Substitutions in a nanobody directed at the mini-circle protein

The target was the mini-circle protein from Actinomycetes, or possibly one domain of it. Its binding site spanned helices and loops, where a hydrophobic patch lay among mostly acidic side chains.

Target sequence: MPDNQIRNGTERLIIENLLDHNREALIETVRGLTEAQARRRLVASLTTPISLIKHAAGAERIWFQRFWAGLEESECDGYSRRDEGTFTVTDDESLADVIAEFQRASQKSREIAAGFDLDDTKDNPREGTVSMRWTLLAMIQEFARHAGHGDILREQIDRPTPRNPHAEMEAPGPAT

Starting nanobody sequence: EVQLVESGGGLVQAGGSLRLSCVASGIISPKNTAAWYRQPPGNERDWVATIVGGFTTDADSVKGRFTVSRDNAKNTLYLQMNSLEPEDTATYYCWDRKKNIWGQGTLVTVSS

The two are predicted to dock like this:
Amino acid sequence: MPDNQIRNGTERLIIENLLDHNREALIETVRGLTEAQARRRLVASLTTPISLIKHAAGAERIWFQRFWAGLEESECDGYSRRDEGTFTVTDDESLADVIAEFQRASQKSREIAAGFDLDDTKDNPREGTVSMRWTLLAMIQEFARHAGHGDILREQIDRPTPRNPHAEMEAPGPAT
Amino acid sequence: EVQLVESGGGLVQAGGSLRLSCVASGIISPKNTAAWYRQPPGNERDWVATIVGGFTTDADSVKGRFTVSRDNAKNTLYLQMNSLEPEDTATYYCWDRKKNIWGQGTLVTVSS
Repeated sequence: MPDNQIRNGTERLIIENLLDHNREALIETVRGLTEAQARRRLVASLTTPISLIKHAAGAERIWFQRFWAGLEESECDGYSRRDEGTFTVTDDESLADVIAEFQRASQKSREIAAGFDLDDTKDNPREGTVSMRWTLLAMIQEFARHAGHGDILREQIDRPTPRNPHAEMEAPGPAT
Repeated sequence: EVQLVESGGGLVQAGGSLRLSCVASGIISPKNTAAWYRQPPGNERDWVATIVGGFTTDADSVKGRFTVSRDNAKNTLYLQMNSLEPEDTATYYCWDRKKNIWGQGTLVTVSS
């Protein structure tokens, strides 16, 4: 695609555009996968292509709904606990559902963030005093990392293990 | 010190509407999280709706029927309640999360 990034403008415009770019990059890692492909366990952790998207939705809710908006868990529009549950995808959750949940969480994050200035701060029990500026940048960092994880998983899905050279070894040709 | 006072409760027939108000005695920043809760008779207090800045969210039980809003010039939080059902009968409270202060409540009774 042509480059749609905003590289010149106000700090906030550039930060929010870059965050949106990484939100889309995450979704692109799973675009076109079957349900089975999206759930393949290719590493020892709980990480799968679909679980990265669900985890991203959880991160949106934890930082913007729970922390910045001050919502209780029951008041959020989806899973918002800081635990392995953000990686847990049930049989009832299709890939399309998980993408839609992430997009819905991202939209709520934009609405919440719009109510704060970049220099507004709140105390976080794990990170100390943080600003909205830091939060937006931290989300860019997290989503860029997870998009990279997703790209590697996608490569493994799209390019299966090379053939066994002993099982498919060609006899030397007359010319070789 | 900031105090919250709810008003607008009363008796209404099912299908009717009411608008609750919550007036703060001092300035409350729109960046503070504010909410409506309700306590049905003999039950625990249940979350109804939350507002912070321009963002609002509400419980599934009231979605599409109740709307939370704020008038910063009047230092007032509102709950517009439409299509009322008998299950909406409760004492309604407003709450400011940052200051952790509650109003005294206003009773809403919905009759069939």

All structures and effects on binding described here were computed, not measured in a laboratory. Residues are numbered sequentially along each chain, not by an antibody scheme.

In the starting model, the nanobody covered the target's nonpolar Ala69, Leu71, Ile112 and Phe116 and made polar contacts with its Glu72, Glu75, Asp117 and Asp120. Each mutant was built from, and compared with, the best nanobody so far, called the parent sequence.

The first mutant was Thr33→Pro/Phe55→Leu. In CDR1, Thr33 had hydrogen-bonded to the backbone of target Ala69, while Phe55 in CDR2 had rested on target Lys108, Glu111 and Ile112. Introduced into this binder, the pair was a large setback for predicted binding. No reliable pose emerged. Proline lacks a hydroxyl for that hydrogen bond, though either substitution could have been responsible.

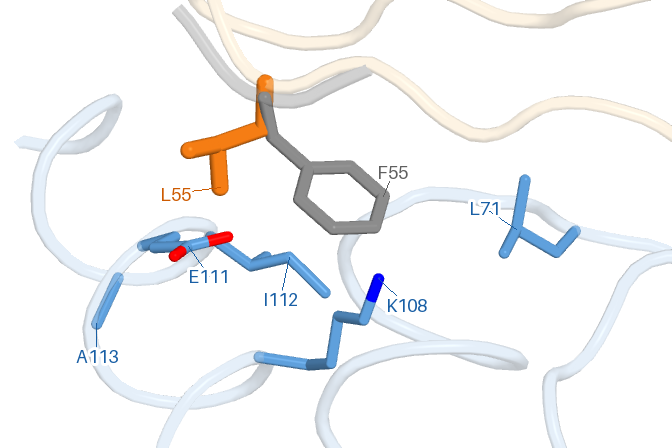
Phe55→Leu is overlaid on the parent pose near target Lys108, Glu111 and Ile112, with the old side chain gray, the new one orange and target residues blue. Dashes in these pictures mark polar contacts in a single prediction; the text counts only contacts that most of the models share.

Thr33→Asp changed only the residue bonded to target Ala69. Assessed against the target, this mutant showed a large loss in computed affinity. Its placement was uncertain. Aspartate normally cannot donate a side-chain hydrogen bond, and its charge probably suited this acidic surface poorly.

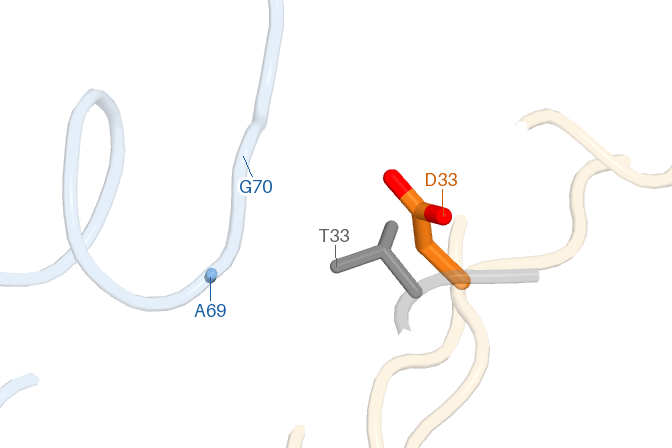
Thr33→Asp is shown with target Ala69 and Gly70.

Next came Lys31→Arg/Thr50→Pro. Lys31 had lain against target Phe116 and formed salt bridges with Asp117 and Asp120, while Thr50 had touched target Leu71. Compared with the parent sequence, the mutant showed a steep loss of predicted affinity. The model could not settle on a complex. Arginine kept the charge but may have fitted differently, or proline may have distorted its strand.

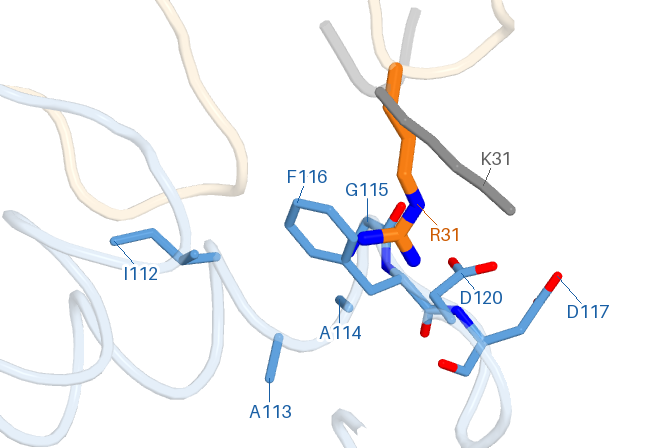
Lys31→Arg is overlaid on the parent pose near target Phe116, Asp117 and Asp120.

Val52→Ala/Arg97→Tyr replaced a valine that touched target Ala69 and Phe116, and a CDR3 arginine that bonded to the target's Gly70 backbone and paired with its Glu72. With both installed, the nanobody was predicted to be a far inferior binder. Its contacts could not be assigned, but reduced nonpolar bulk and a missing positive charge were both plausible causes.

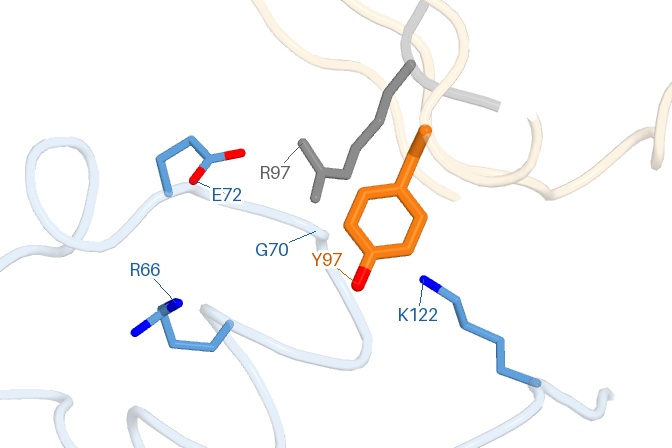
Arg97→Tyr is shown with target Arg66, Gly70, Glu72 and Lys122.

Thr33→Asn/Phe55→Leu again altered the contacts with target Ala69 and the helix bearing Ile112. The substitutions severely compromised modelled affinity, and no dependable pose was found. Asparagine can donate hydrogen bonds, so threonine's shape may also have mattered, although the leucine confounded that reading.

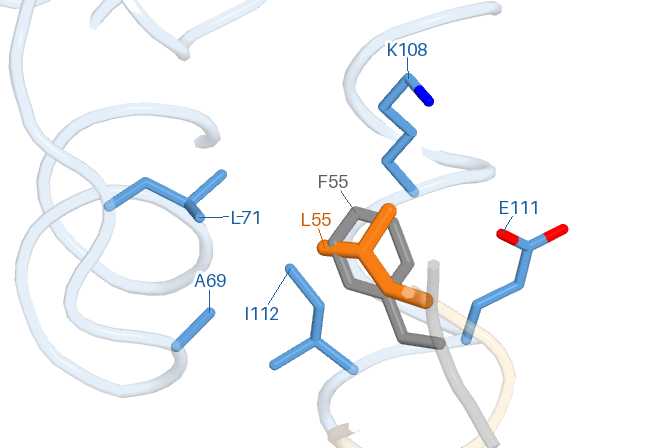
Phe55→Leu is shown with target Leu71, Lys108, Glu111 and Ile112.

Thr50→Glu/Phe55→Tyr changed the threonine on target Leu71 and the ring on that same target helix. In this binder, the combination was a major setback for predicted binding. The binding mode was unresolved. Glutamate may have been repelled by target Glu75, or tyrosine's hydroxyl may have been hard to accommodate.

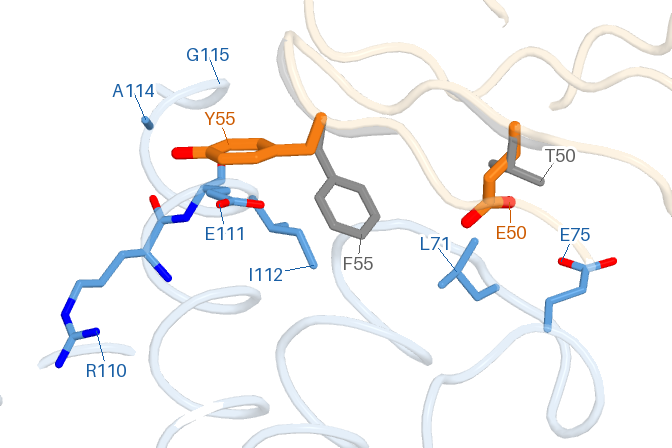
Thr50→Glu/Phe55→Tyr is overlaid on the parent pose near target Leu71, Glu75, Glu111 and Ile112.

Ala34→Leu/Gly53→Val enlarged residues in CDR1 and CDR2 that had made no consistent contact with the target. This mutant registered a gain in computed affinity and became the parent sequence. Val53 now lay against target Gly115 and Phe116, while Leu34 stayed out of steady contact. Some packing disappeared elsewhere: Val52 on target Phe116, Phe55 on target Glu111 and Arg97 on target Gly70. Valine's added nonpolar surface probably helped, though leucine could have contributed indirectly.

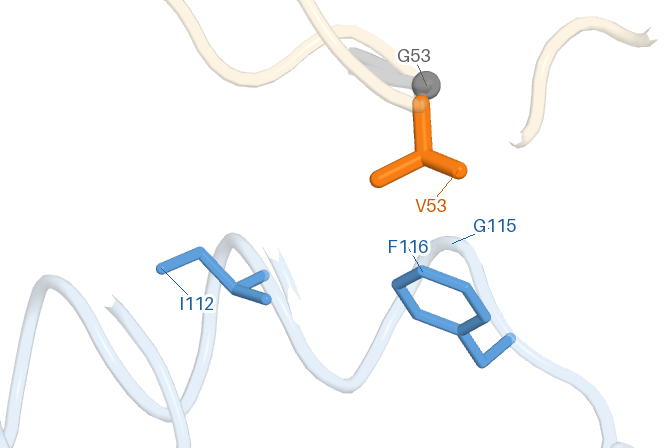
Gly53→Val is shown with target Ile112, Gly115 and Phe116.

Thr57→Glu/Arg97→His followed. Thr57 had touched target Leu71, and in this parent Arg97 had engaged the target's Gly70 backbone and Glu75. Relative to the parent sequence, the mutant showed a large loss of predicted affinity. It had no trustworthy pose. Both substitutions made the nanobody more negative, which was probably unfavorable beside the target's glutamates.

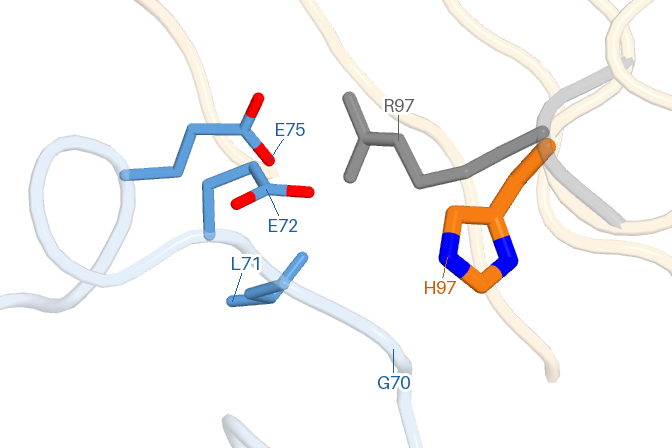
Arg97→His is overlaid on the parent pose near target Gly70, Leu71, Glu72 and Glu75.

Gly54→Ser/Lys98→Gln altered CDR2 and CDR3 residues with no regular partner on the target. With these installed, the nanobody was predicted to be a superior binder, and both were carried forward. Gln98 only grazed target Lys122, and Ser54 made no lasting contact. Arg97 switched its salt bridge from target Glu75 to Glu72 and settled back against Gly70. Phe55 regained target Glu111, while Val53 left target Phe116. These rearrangements did not clearly explain the gain.

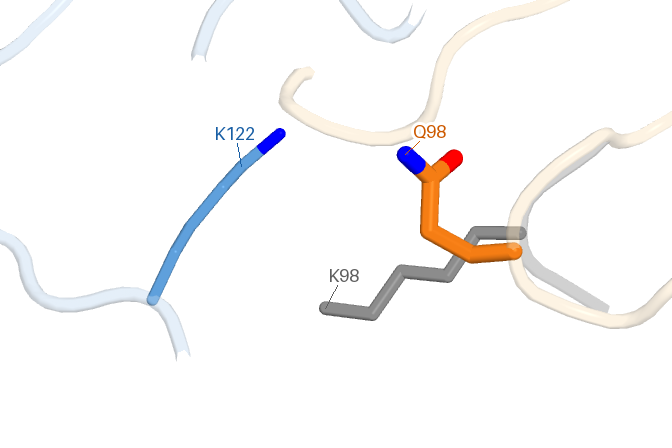
Lys98→Gln is shown with target Lys122.

In Thr33→Asn/Thr57→Val, the first threonine had bonded to target Ala69 and fitted against both it and Gly70, while the second had touched target Leu71. The pair sharply compromised predicted affinity. Val57 kept its contact, and Asn33 hydrogen-bonded to the backbones of target Ala69 and Gly70 but no longer nestled against them. Among other shifts, Thr50 lost a hydrogen bond to target Glu75. The new polar contact apparently could not make up for a poorer fit.

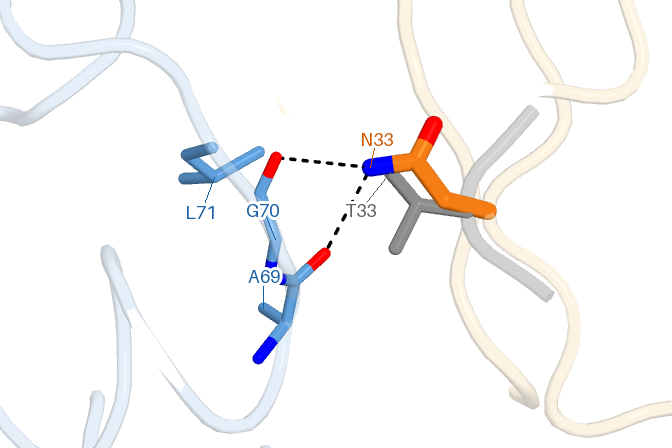
Thr33→Asn is shown with target Ala69, Gly70 and Leu71.

Val53→Leu/Phe55→Asn replaced the valine on target Gly115 and the ring on target Lys108, Glu111 and Ile112. Introduced together, they were a large setback for modelled binding. No convincing complex formed in the model. Polar asparagine was probably a poor cover for target Ile112, and leucine may have crowded the helix.

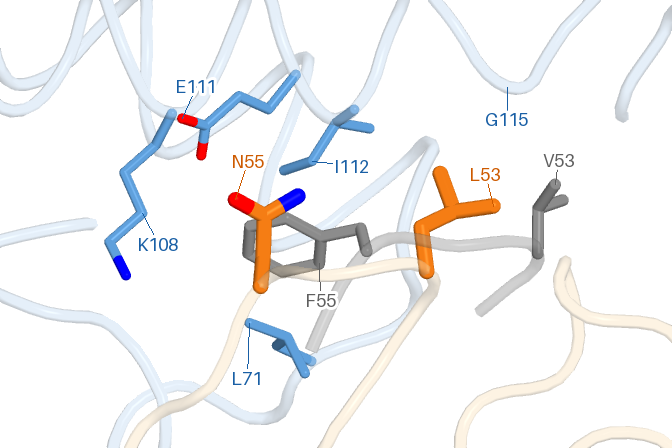
Val53→Leu/Phe55→Asn is shown with target Lys108, Glu111, Ile112 and Gly115.

Thr33→Ser/Phe55→Val shrank the side chains lying on target Ala69 and Gly70 and on the Ile112 helix. Evaluated against the target, the mutant suffered a large loss in computed affinity. Val55 retained the ring's partners, but Ser33 lost the hydrogen bond and merely brushed target Ala69 and Leu71. Thr56 and Thr57 gained hydrogen bonds, yet Lys31 lost its salt bridge to target Asp117, and Tyr37 its bond to target Glu75. The smaller residues may have let the nanobody shift.

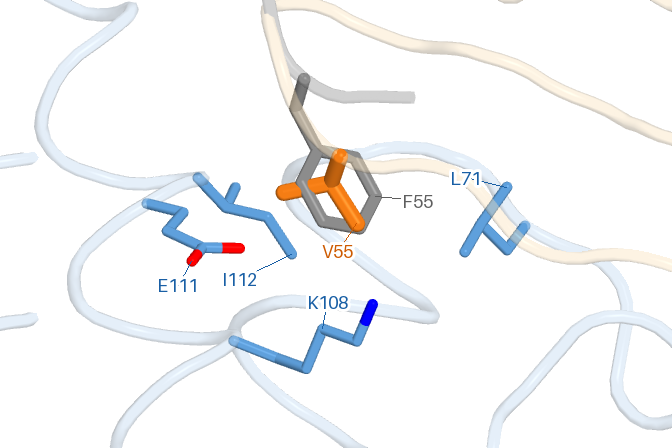
Phe55→Val is shown with target Leu71, Lys108, Glu111 and Ile112.

Thr33→Glu/Phe55→Tyr put larger residues at the same contacts with target Ala69, Gly70 and the helix. Beside the parent sequence, this mutant showed a heavy loss of predicted affinity. It could not be placed reliably. Like aspartate, glutamate probably put an unwelcome charge by the target's backbone, although tyrosine's share remained unknown.

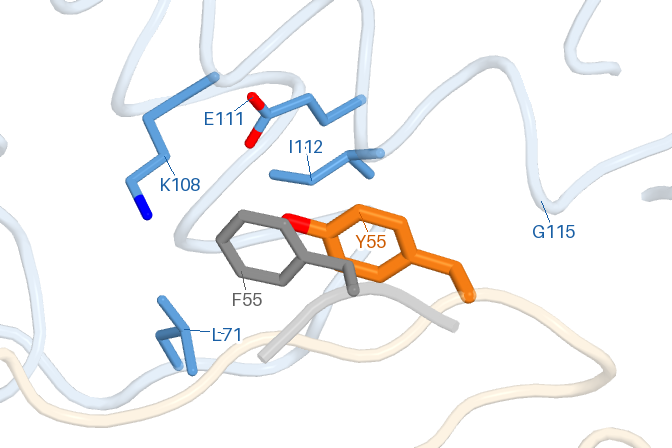
Phe55→Tyr is shown with target Lys108, Glu111, Ile112 and Gly115.

Trp95→Met removed a CDR3 ring that had leaned on target Glu72. With methionine installed, the nanobody was expected to be a better binder, and it became the parent sequence. Met95 made no persistent target contact, but Arg97 now formed salt bridges with both target Glu72 and Glu75. Meanwhile Tyr37 lost its bond to target Glu75, Phe55 left target Glu111, and Arg97 stopped packing against target Gly70. Removing the bulky ring may have allowed better charge pairing.

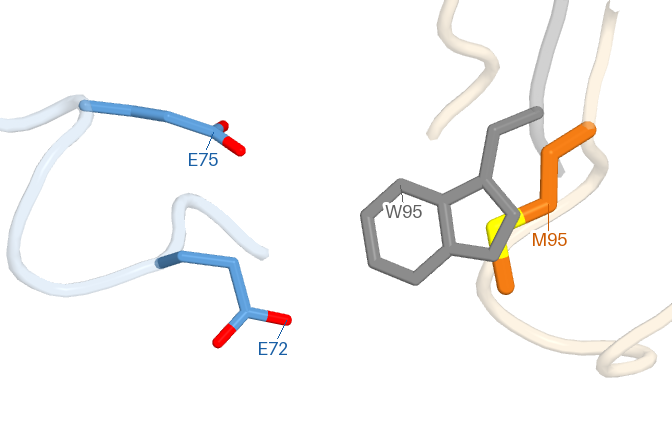
Trp95→Met is shown with target Glu72 and Glu75.

Phe55→Ile exchanged the ring on target Lys108 and Ile112 for a branched aliphatic chain. The substitution left predicted affinity about the same and was not kept. Ile55 touched the same residues, Val53 took over target Phe116 from Val52, and Trp47 and Thr57 gained hydrogen bonds to target Glu75. Hydrophobic bulk seemed sufficient here without aromaticity.

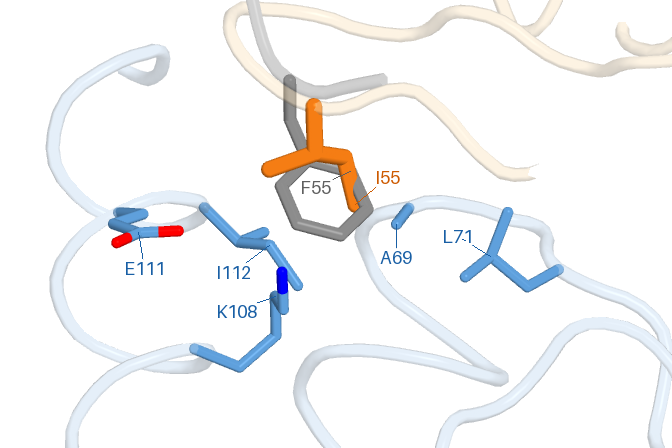
Phe55→Ile is shown with target Leu71, Lys108, Glu111 and Ile112.

The best design carried Ala34→Leu/Gly53→Val/Gly54→Ser/Trp95→Met/Lys98→Gln. It was predicted to bind far better than the starting nanobody, with a confidently modelled interface.

Final sequence: EVQLVESGGGLVQAGGSLRLSCVASGIISPKNTLAWYRQPPGNERDWVATIVVSFTTDADSVKGRFTVSRDNAKNTLYLQMNSLEPEDTATYYCMDRQKNIWGQGTLVTVSS

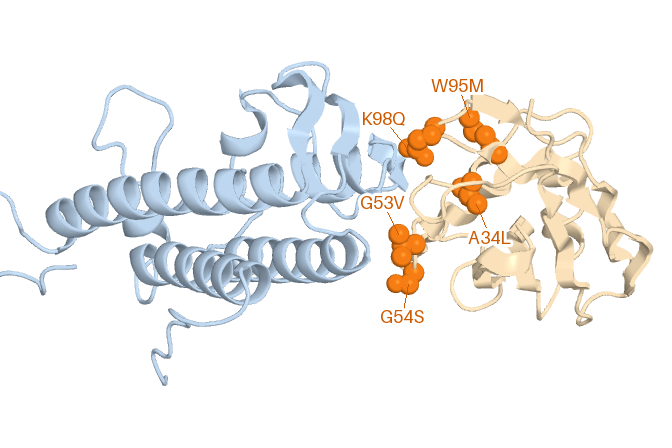
The whole final complex is shown with the target pale blue, the nanobody pale orange and side chains that differ from the start as orange spheres.

The predictions favored a binder with positive residues facing the target's acids: Lys31 at Asp117 and Asp120, and Arg97 at Glu72 and Glu75. They favored threonine at binder position 33, where it combined a close fit with a hydrogen bond to the target's backbone. Every mutant replacing it fared far worse, though only aspartate was tested alone. Thr50 and Thr57 covered target Leu71, Trp47 lay against target Glu75, and Val52 met target Ala69 and Phe116. Position 55 suited hydrophobic phenylalanine or isoleucine against target Lys108 and Ile112.

The predicted gains came from substitutions around this core, including a valine reaching target Gly115, introduced as part of a pair, and methionine in place of Trp95. The predictions disfavored mutants that put acids at binder positions 33, 50 or 57, put proline at 33 or 50, made position 55 more polar, or removed Arg97, although most of that evidence came from paired substitutions.